# Substitutions at the interface of an antibody Fv with AlpA

The surface covered by the binder was mainly a helical face rich in alanine, isoleucine and threonine, together with the loop that follows it and a stretch near the N-terminus. It belonged to the putative DNA-binding transcriptional regulator AlpA from Alteromonadales. All structures and effects described here were computed: structure prediction, rather than an assay, decided each outcome.

Target sequence: MNHTEHHIPAIQLATQDLQIIRKPQALKMLGISKSNFHIKINEGLLPAGINLGANSVGYFKHELTAVIIAMATSKTQEEIKNLVKGLLEQRHNLLG

Starting Fv: VH: QITLKESGPTLVKPTQTLTLTCTFSGFSLDNPLIGVSWIRQPPGKALEWLASIFDMNLIFYNPSLKSRLTVTKDTSKNQVVLTMTNMDPVDTATYYCARANVLSLDYWGQGTLVTVSS VL: DIQMTQSPSSLSTSVGDRVTITCRASQDIRNKLAWYQQKPGKAPKLLIYDASKLQSGVASRFSGSGSGTDFTFTISSLQPEDVATYFCQQTRSYPSTFGQGTKLEIK

Folding the sequences together gives this model.
Amino acid sequence: MNHTEHHIPAIQLATQDLQIIRKPQALKMLGISKSNFHIKINEGLLPAGINLGANSVGYFKHELTAVIIAMATSKTQEEIKNLVKGLLEQRHNLLG
Amino acid sequence: QITLKESGPTLVKPTQTLTLTCTFSGFSLDNPLIGVSWIRQPPGKALEWLASIFDMNLIFYNPSLKSRLTVTKDTSKNQVVLTMTNMDPVDTATYYCARANVLSLDYWGQGTLVTVSS
Amino acid sequence: DIQMTQSPSSLSTSVGDRVTITCRASQDIRNKLAWYQQKPGKAPKLLIYDASKLQSGVASRFSGSGSGTDFTFTISSLQPEDVATYFCQQTRSYPSTFGQGTKLEIK
């Protein structure tokens, strides 16, 4: 049985390789404005950030990289939304 | 000025683990679109993509080989290491590392022939 | 996984002739296709990426076209140094996959 996510990159996470970055670095990495960043998150085209406590939000660097690669390989908006859903689901599997 | 070179054993016995090192220069893995890929080519056969590592936090593996492959990096040495477990004679191939611009492989190492036999 | 099928598997033609090699993907890959040249005992060399874009330092007699599932690689006027095996690669989806190759020889 072929999984539908085999045609959309699945991210393999090693616990030692998790890096969290803050919004300024995320914006620089993506090359987009702050407003465009939040629009894309709201549209499901970028993964939502992680609460770090005390009103702090971080972002997994590998998740942003996966979206950049998807854009560079001409994935459609629907394909990117599915990738982002998969990335968020992987967070739950990582936590068990 | 961009170069890559594969190093490691050329003869491996069945069931052993293969470890290959890619040493590269002339670029860094701090651009999210630039990675290092491992590719193999059995004698007289098509190329097979094995794995890619990007920004050193994102690794893609060929799902048919995923249980046998591990890719790691050493940024202080500009090295990427491929480990492939449980080698079999069908794994005999020339193994390449290449710079990936996403999936396009624009610079290649010279390759190393790895023979798996008793 | 996306299968890539090349044709022909081998081709023998004369210096100065136009050479055409085709590559078909089992599903839509947009323009995400690369072409490589591989000479015996050597690593492949990237010639074309994104279906039609010429890699830096590659001779202008090489070209590519197509989108979707059907792609064409062309050598406008074959030179002796073009004797090699040519491979396509889909660069849209993991796992990235290659065609089986087309061996080009000179009569």

Binder residues carry the prefix H: (heavy chain) or L: (light chain), and target residues carry none. Numbering is sequential along each chain. Each mutant was made from, and compared with, the best design so far, called the template, which changed only where stated.

## The helical face and its margins

The H:L33K mutation replaced a CDR-H1 leucine that rested against Ile68 and Ala72. The mutant ranked better and became the template. Lysine kept the contact with Ile68 but not with Ala72. Its methylene groups may have supplied enough packing while the amine faced solvent, although the contacts alone did not explain the gain.

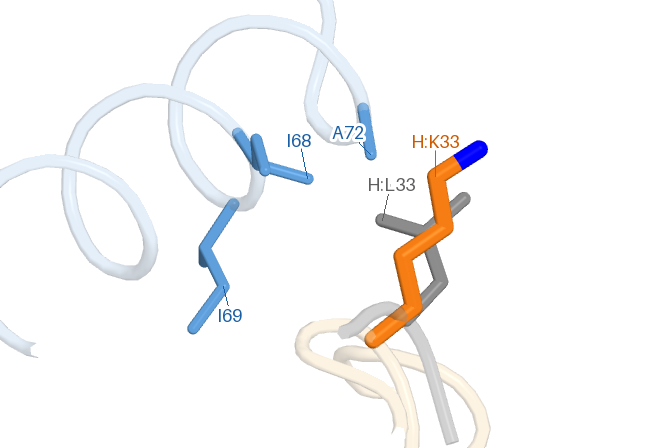
H:L33K beside Ile68, Ile69 and Ala72, with the old side chain in gray, the new one in orange and target residues in blue. In every panel, a dashed line is a polar contact in that particular model; some don't hold up in repeat predictions, and the text doesn't count them.

In CDR-L3, L:Y94L exchanged a tyrosine that only grazed His7 and Ile69. Predicted binding was far weaker, and the Fv could not be placed with confidence. Such slight contacts hardly accounted for the loss; the ring may instead have supported the binder's own loops.

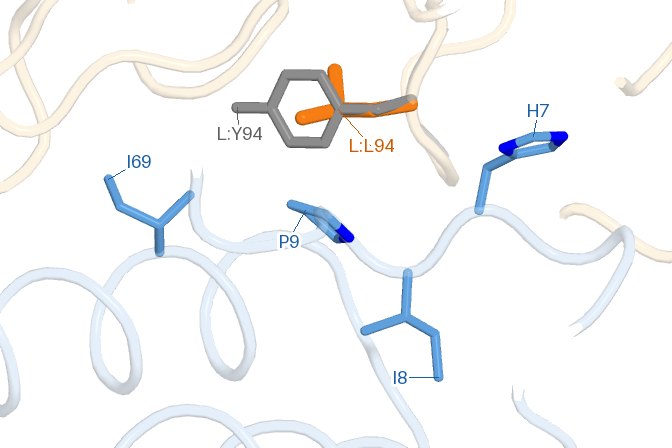
L:Y94L near His7, Ile8, Pro9 and Ile69.

H:Pro32 of CDR-H1 lay against Met29, Thr65 and Ile68, and H:P32K put a long, charged side chain in its place. This mutant ranked far worse and yielded no reliable complex. Proline probably offered both a compact nonpolar surface and a restrained backbone, neither of which lysine supplies.

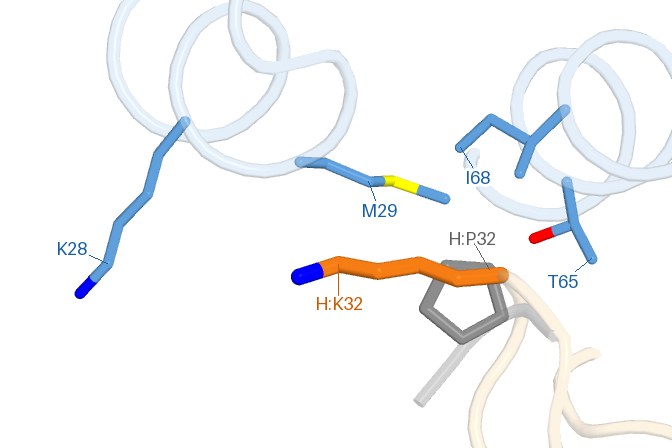
H:P32K laid onto the template's pose, with Met29, Thr65 and Ile68.

H:D55L removed the CDR-H2 carboxylate that formed a salt bridge with Lys61. The mutation was predicted to be strongly deleterious, and the binding mode became uncertain. Leucine resembles aspartate in shape, so the missing charge was the likely cause.

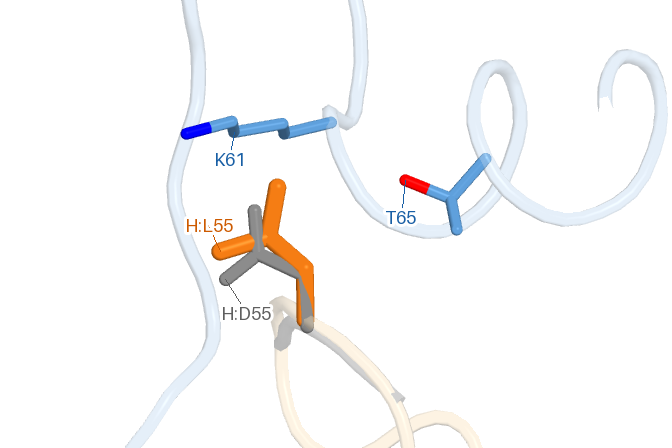
H:D55L laid onto the template's pose, with Lys61 and Thr65.

Further along that loop, H:N57F replaced an asparagine that touched Asp17 and hydrogen-bonded to it. Predicted affinity was lower. The Fv adopted a different pose, with the phenylalanine against Ala10 and Ile11, and this nonpolar contact apparently did not compensate for leaving the original arrangement.

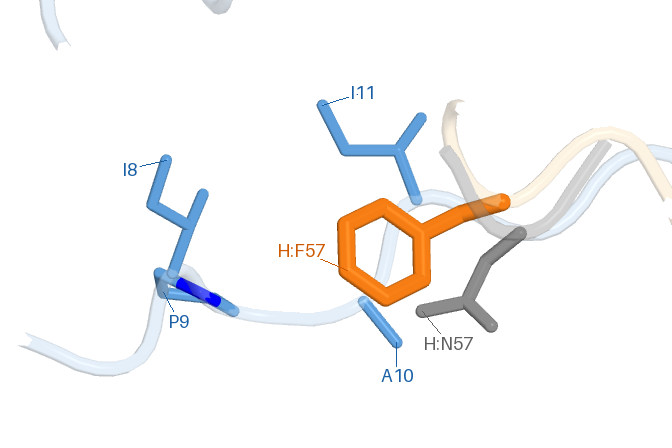
H:N57F near Ala10 and Ile11, with the template laid onto the new pose.

H:P32L placed an aliphatic residue where proline met Met29, Thr65 and Ile68. Binding was predicted to be much weaker, with no dependable pose. Since leucine fared like lysine, the position seemed to need proline's small size or rigidity, beyond mere hydrophobicity.

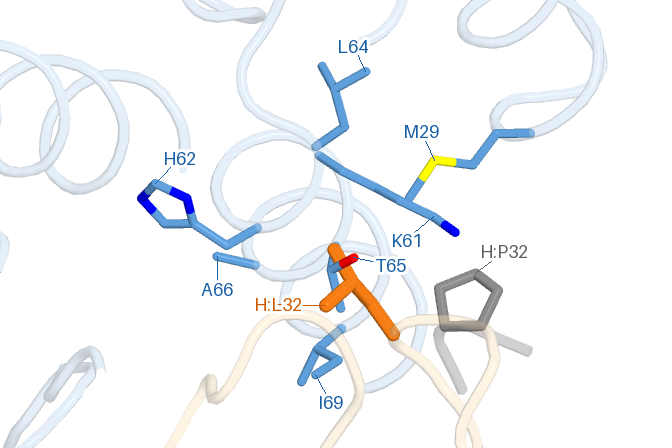
H:P32L laid onto the template's pose, near Met29, Leu64 and Thr65.

## The Ser74 loop and the patch around Thr65

In CDR-L1, L:K32Y replaced a lysine that hydrogen-bonded to the Ala72 backbone and lay along Thr73 and Ser74. The mutant ranked far worse, and its position on the target was unresolved. Exposed carbonyls at the end of a helix suit a flexible, positive donor, a role that a rigid phenol probably could not fill.

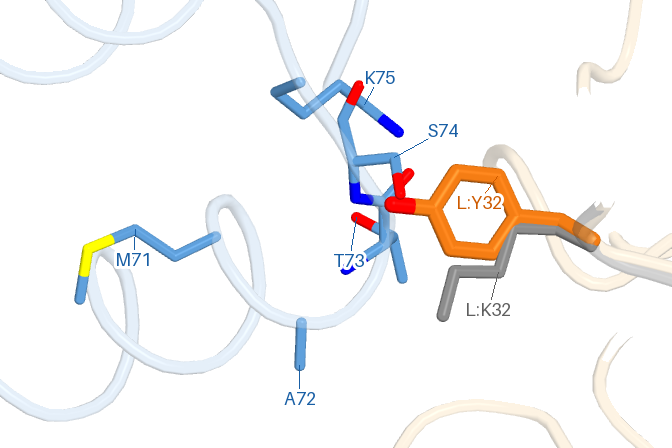
L:K32Y laid onto the template's pose, with Ala72, Thr73 and Ser74.

H:Leu58 of CDR-H2 nestled among Ile11, Thr65 and Ala66. Enlarging it through H:L58Y lowered predicted affinity. No trustworthy pose emerged, but a space suited to a branched aliphatic side chain may have been too tight for the ring.

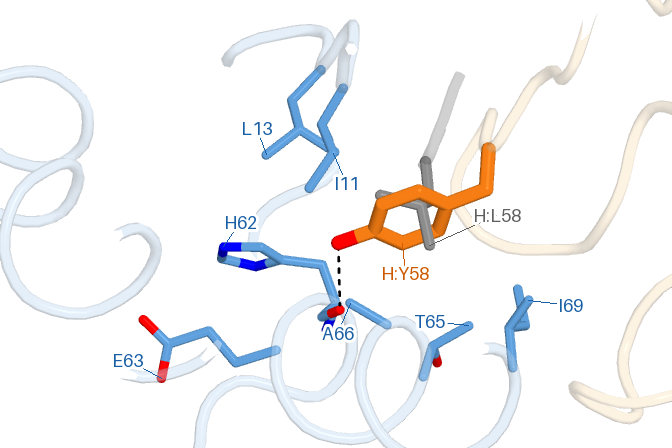
H:L58Y among Ile11, His62, Thr65 and Ala66.

L:R92D reversed the charge of a CDR-L3 arginine that formed a salt bridge with Glu79 and backbone-mediated hydrogen bonds with Ser74 and Lys75, while sitting near the like charge of Lys75. The change was predicted to be deleterious, and the new contacts could not be assigned. Any attraction to Lys75 was presumably outweighed by losing the pairing with Glu79.

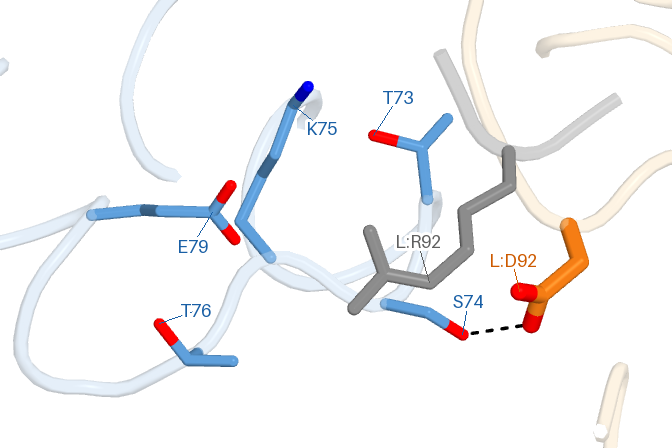
L:R92D beside Ser74, Lys75 and Glu79.

With H:D55Q, the salt-bridge partner of Lys61 became a neutral amide. Predicted affinity was far lower, and the complex was poorly defined. Polarity alone, on a slightly longer side chain, appeared to be no substitute for the carboxylate.

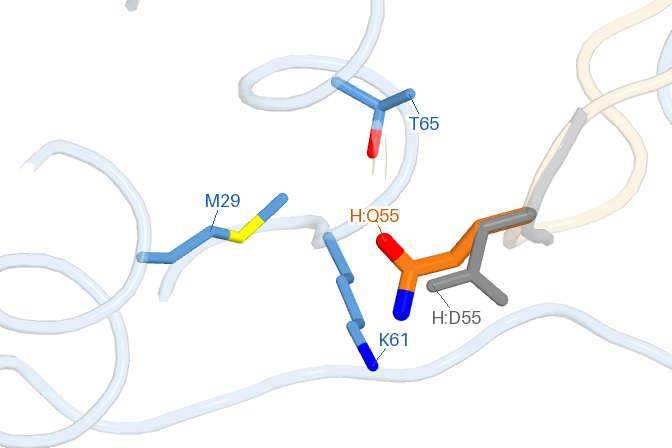
H:D55Q laid onto the template's pose, with Met29, Lys61 and Thr65.

L:R92S put a short, neutral residue in place of the arginine that engaged Ser74, Lys75 and Glu79. This mutant ranked worse and lacked a convincing pose. Because serine introduced no negative charge, both losses at this position were most simply attributed to the absence of arginine's reach and positive charge.

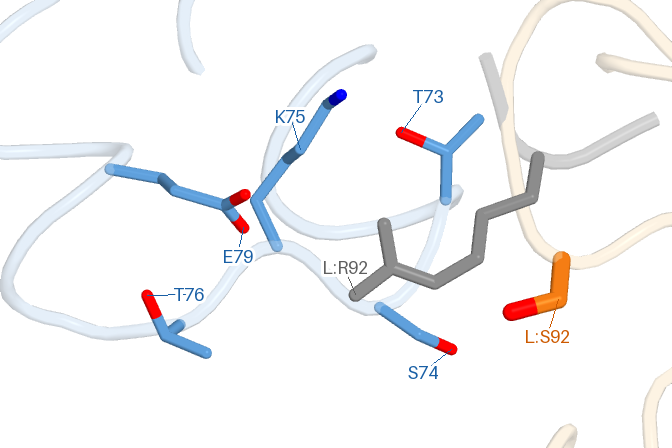
L:R92S beside Ser74, Lys75 and Glu79.

L:Arg30 of CDR-L1 donated a hydrogen bond to the Ser74 backbone, and L:R30L made the position nonpolar. Predicted binding weakened greatly, leaving the placement of the Fv in doubt. The leucine side chain has no donor, which may explain the loss.

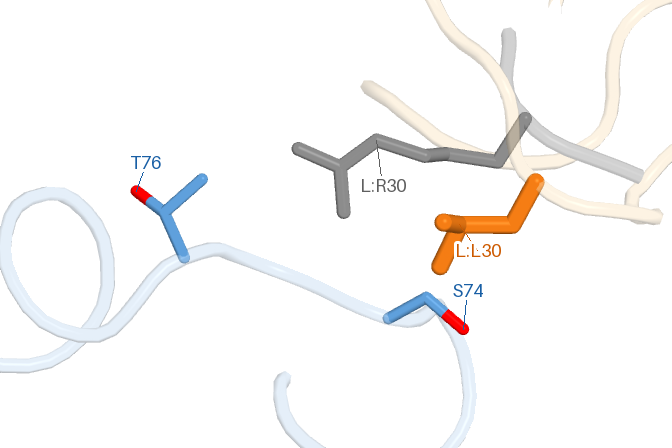
L:R30L near Ser74 and Thr76.

L:R30S offered a small hydroxyl in place of the same arginine and its bond to Ser74. The mutant ranked far worse, again without a reliable structure. Serine can donate a hydrogen bond, so length or positive charge probably mattered as well.

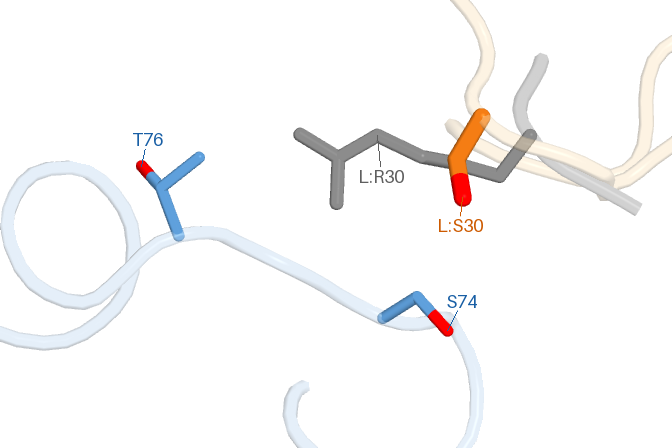
L:R30S near Ser74 and Thr76.

## CDR-H2 along the helix from Lys61 to Ile69

H:L58F substituted phenylalanine for the leucine that contacted Ile11, Thr65 and Ala66. Predicted affinity was much lower, and no pose could be trusted. Both aromatic mutants thus pointed to a limit on size or shape, although it was unclear why phenylalanine cost more than tyrosine.

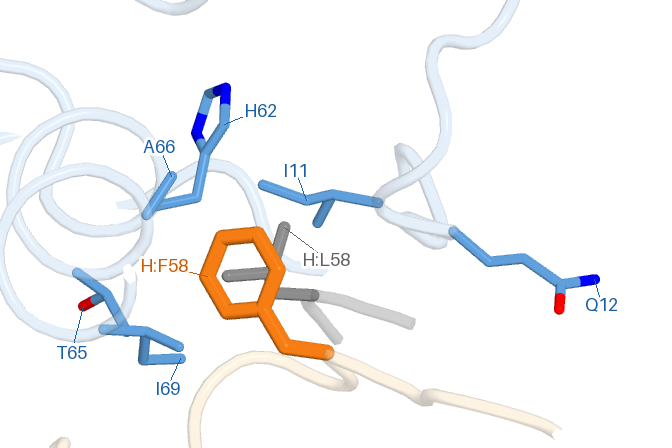
H:L58F among Ile11, His62, Thr65 and Ala66.

H:D55W introduced an indole where aspartate had paired with Lys61. It was predicted to be highly deleterious, and the modelled complex was unreliable. Bulk may have contributed, but loss of the negative charge was the feature shared with the leucine and glutamine mutants.

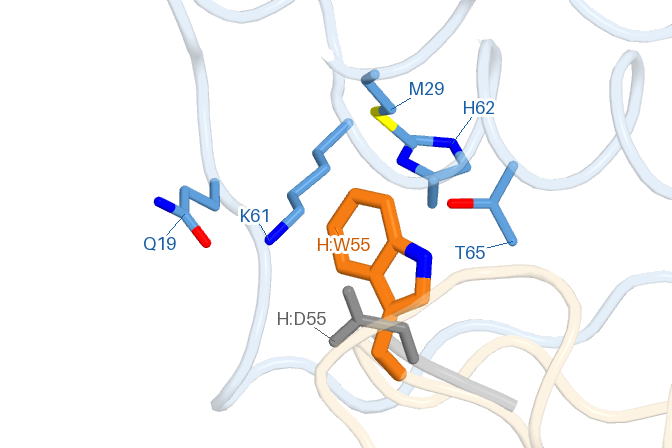
H:D55W laid onto the template's pose, near Lys61, His62 and Thr65.

The neighbouring mutation H:F54W enlarged a ring that leaned on Ile69. Its predicted effect was about neutral, and the template was retained. Tryptophan still met Ile69, while H:Ile59 gained a contact with Ala14 and H:Val102 one with Ala72. However, H:Phe60 lost its contact with Ile69, so gains and losses may have cancelled.

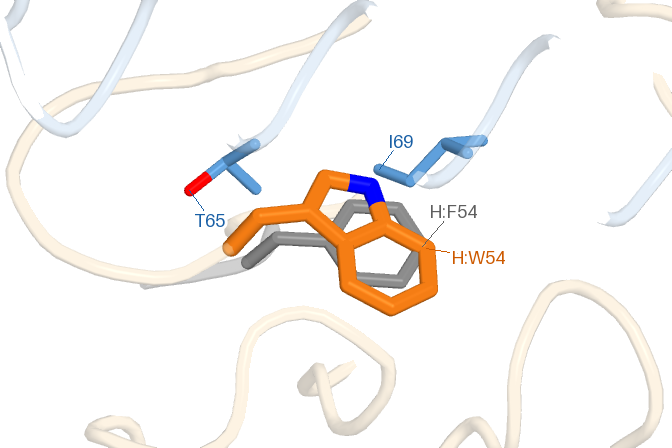
H:F54W beside Thr65 and Ile69.

H:M56G removed a side chain that lay against Lys61 and His62. The mutant ranked far better and became the template. Glycine itself only brushed Asp17, Gln19, Lys61 and His62, but H:Asp55 gained a backbone hydrogen bond to Thr65, H:Leu58 reached His62, and H:Val102 of CDR-H3 met Ala72. Losing the methionine's bulk, or gaining glycine's backbone freedom, probably let the loop settle closer to the helix.

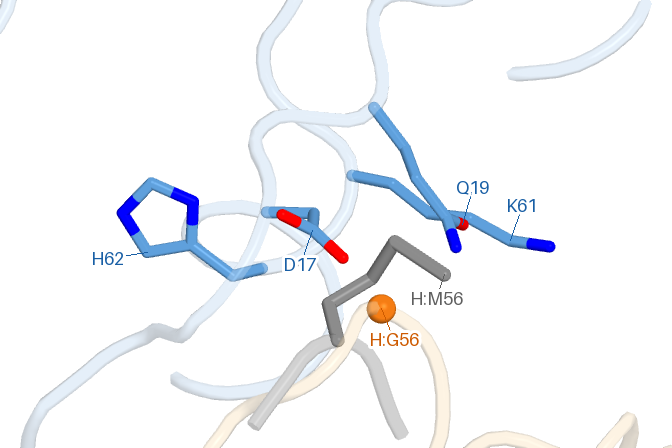
H:M56G near Asp17, Gln19, Lys61 and His62.

## The interface as a whole

The best design overall carried H:L33K/M56G. It ranked far better than the starting Fv, and its interface was predicted with confidence.

Final Fv: VH: QITLKESGPTLVKPTQTLTLTCTFSGFSLDNPKIGVSWIRQPPGKALEWLASIFDGNLIFYNPSLKSRLTVTKDTSKNQVVLTMTNMDPVDTATYYCARANVLSLDYWGQGTLVTVSS VL: DIQMTQSPSSLSTSVGDRVTITCRASQDIRNKLAWYQQKPGKAPKLLIYDASKLQSGVASRFSGSGSGTDFTFTISSLQPEDVATYFCQQTRSYPSTFGQGTKLEIK

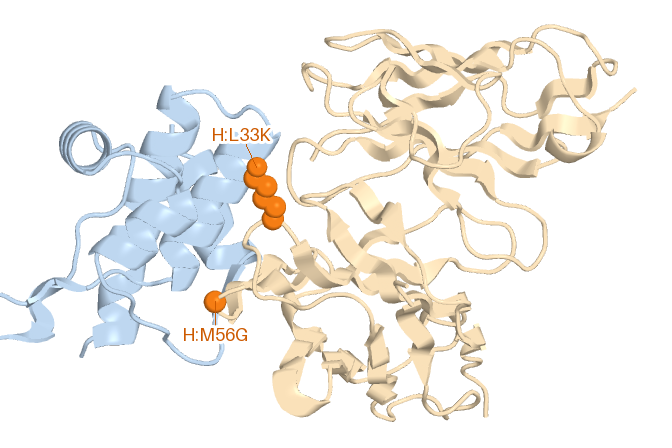
The final complex, with the target in pale blue, the binder in pale orange and the H:L33K/M56G positions as orange spheres.

Along the helix, the predictions favored closely fitted nonpolar side chains: H:Pro32 against Met29, Thr65 and Ile68, and H:Leu58 against His62, Thr65 and Ala66. Either phenylalanine or tryptophan served at H:54 beside Ile69. Lysine was preferred to leucine at H:33, and glycine was strongly preferred to methionine at H:56, apparently because it let neighbouring residues approach the target.

Around this core, the predictions favored specific polar partners: H:Asp55 for Lys61, H:Asn57 for Asp17, and L:Arg92 for Glu79. The backbone at Ala72 and Ser74 was best met by the long, positive donors L:Lys32 and L:Arg30. The changes to avoid were neutralizing H:Asp55, replacing H:Pro32 or these basic light-chain residues, and placing aromatic rings at H:57 or H:58. L:Tyr94 was also best kept, since a residue's sparse contacts did not make it dispensable.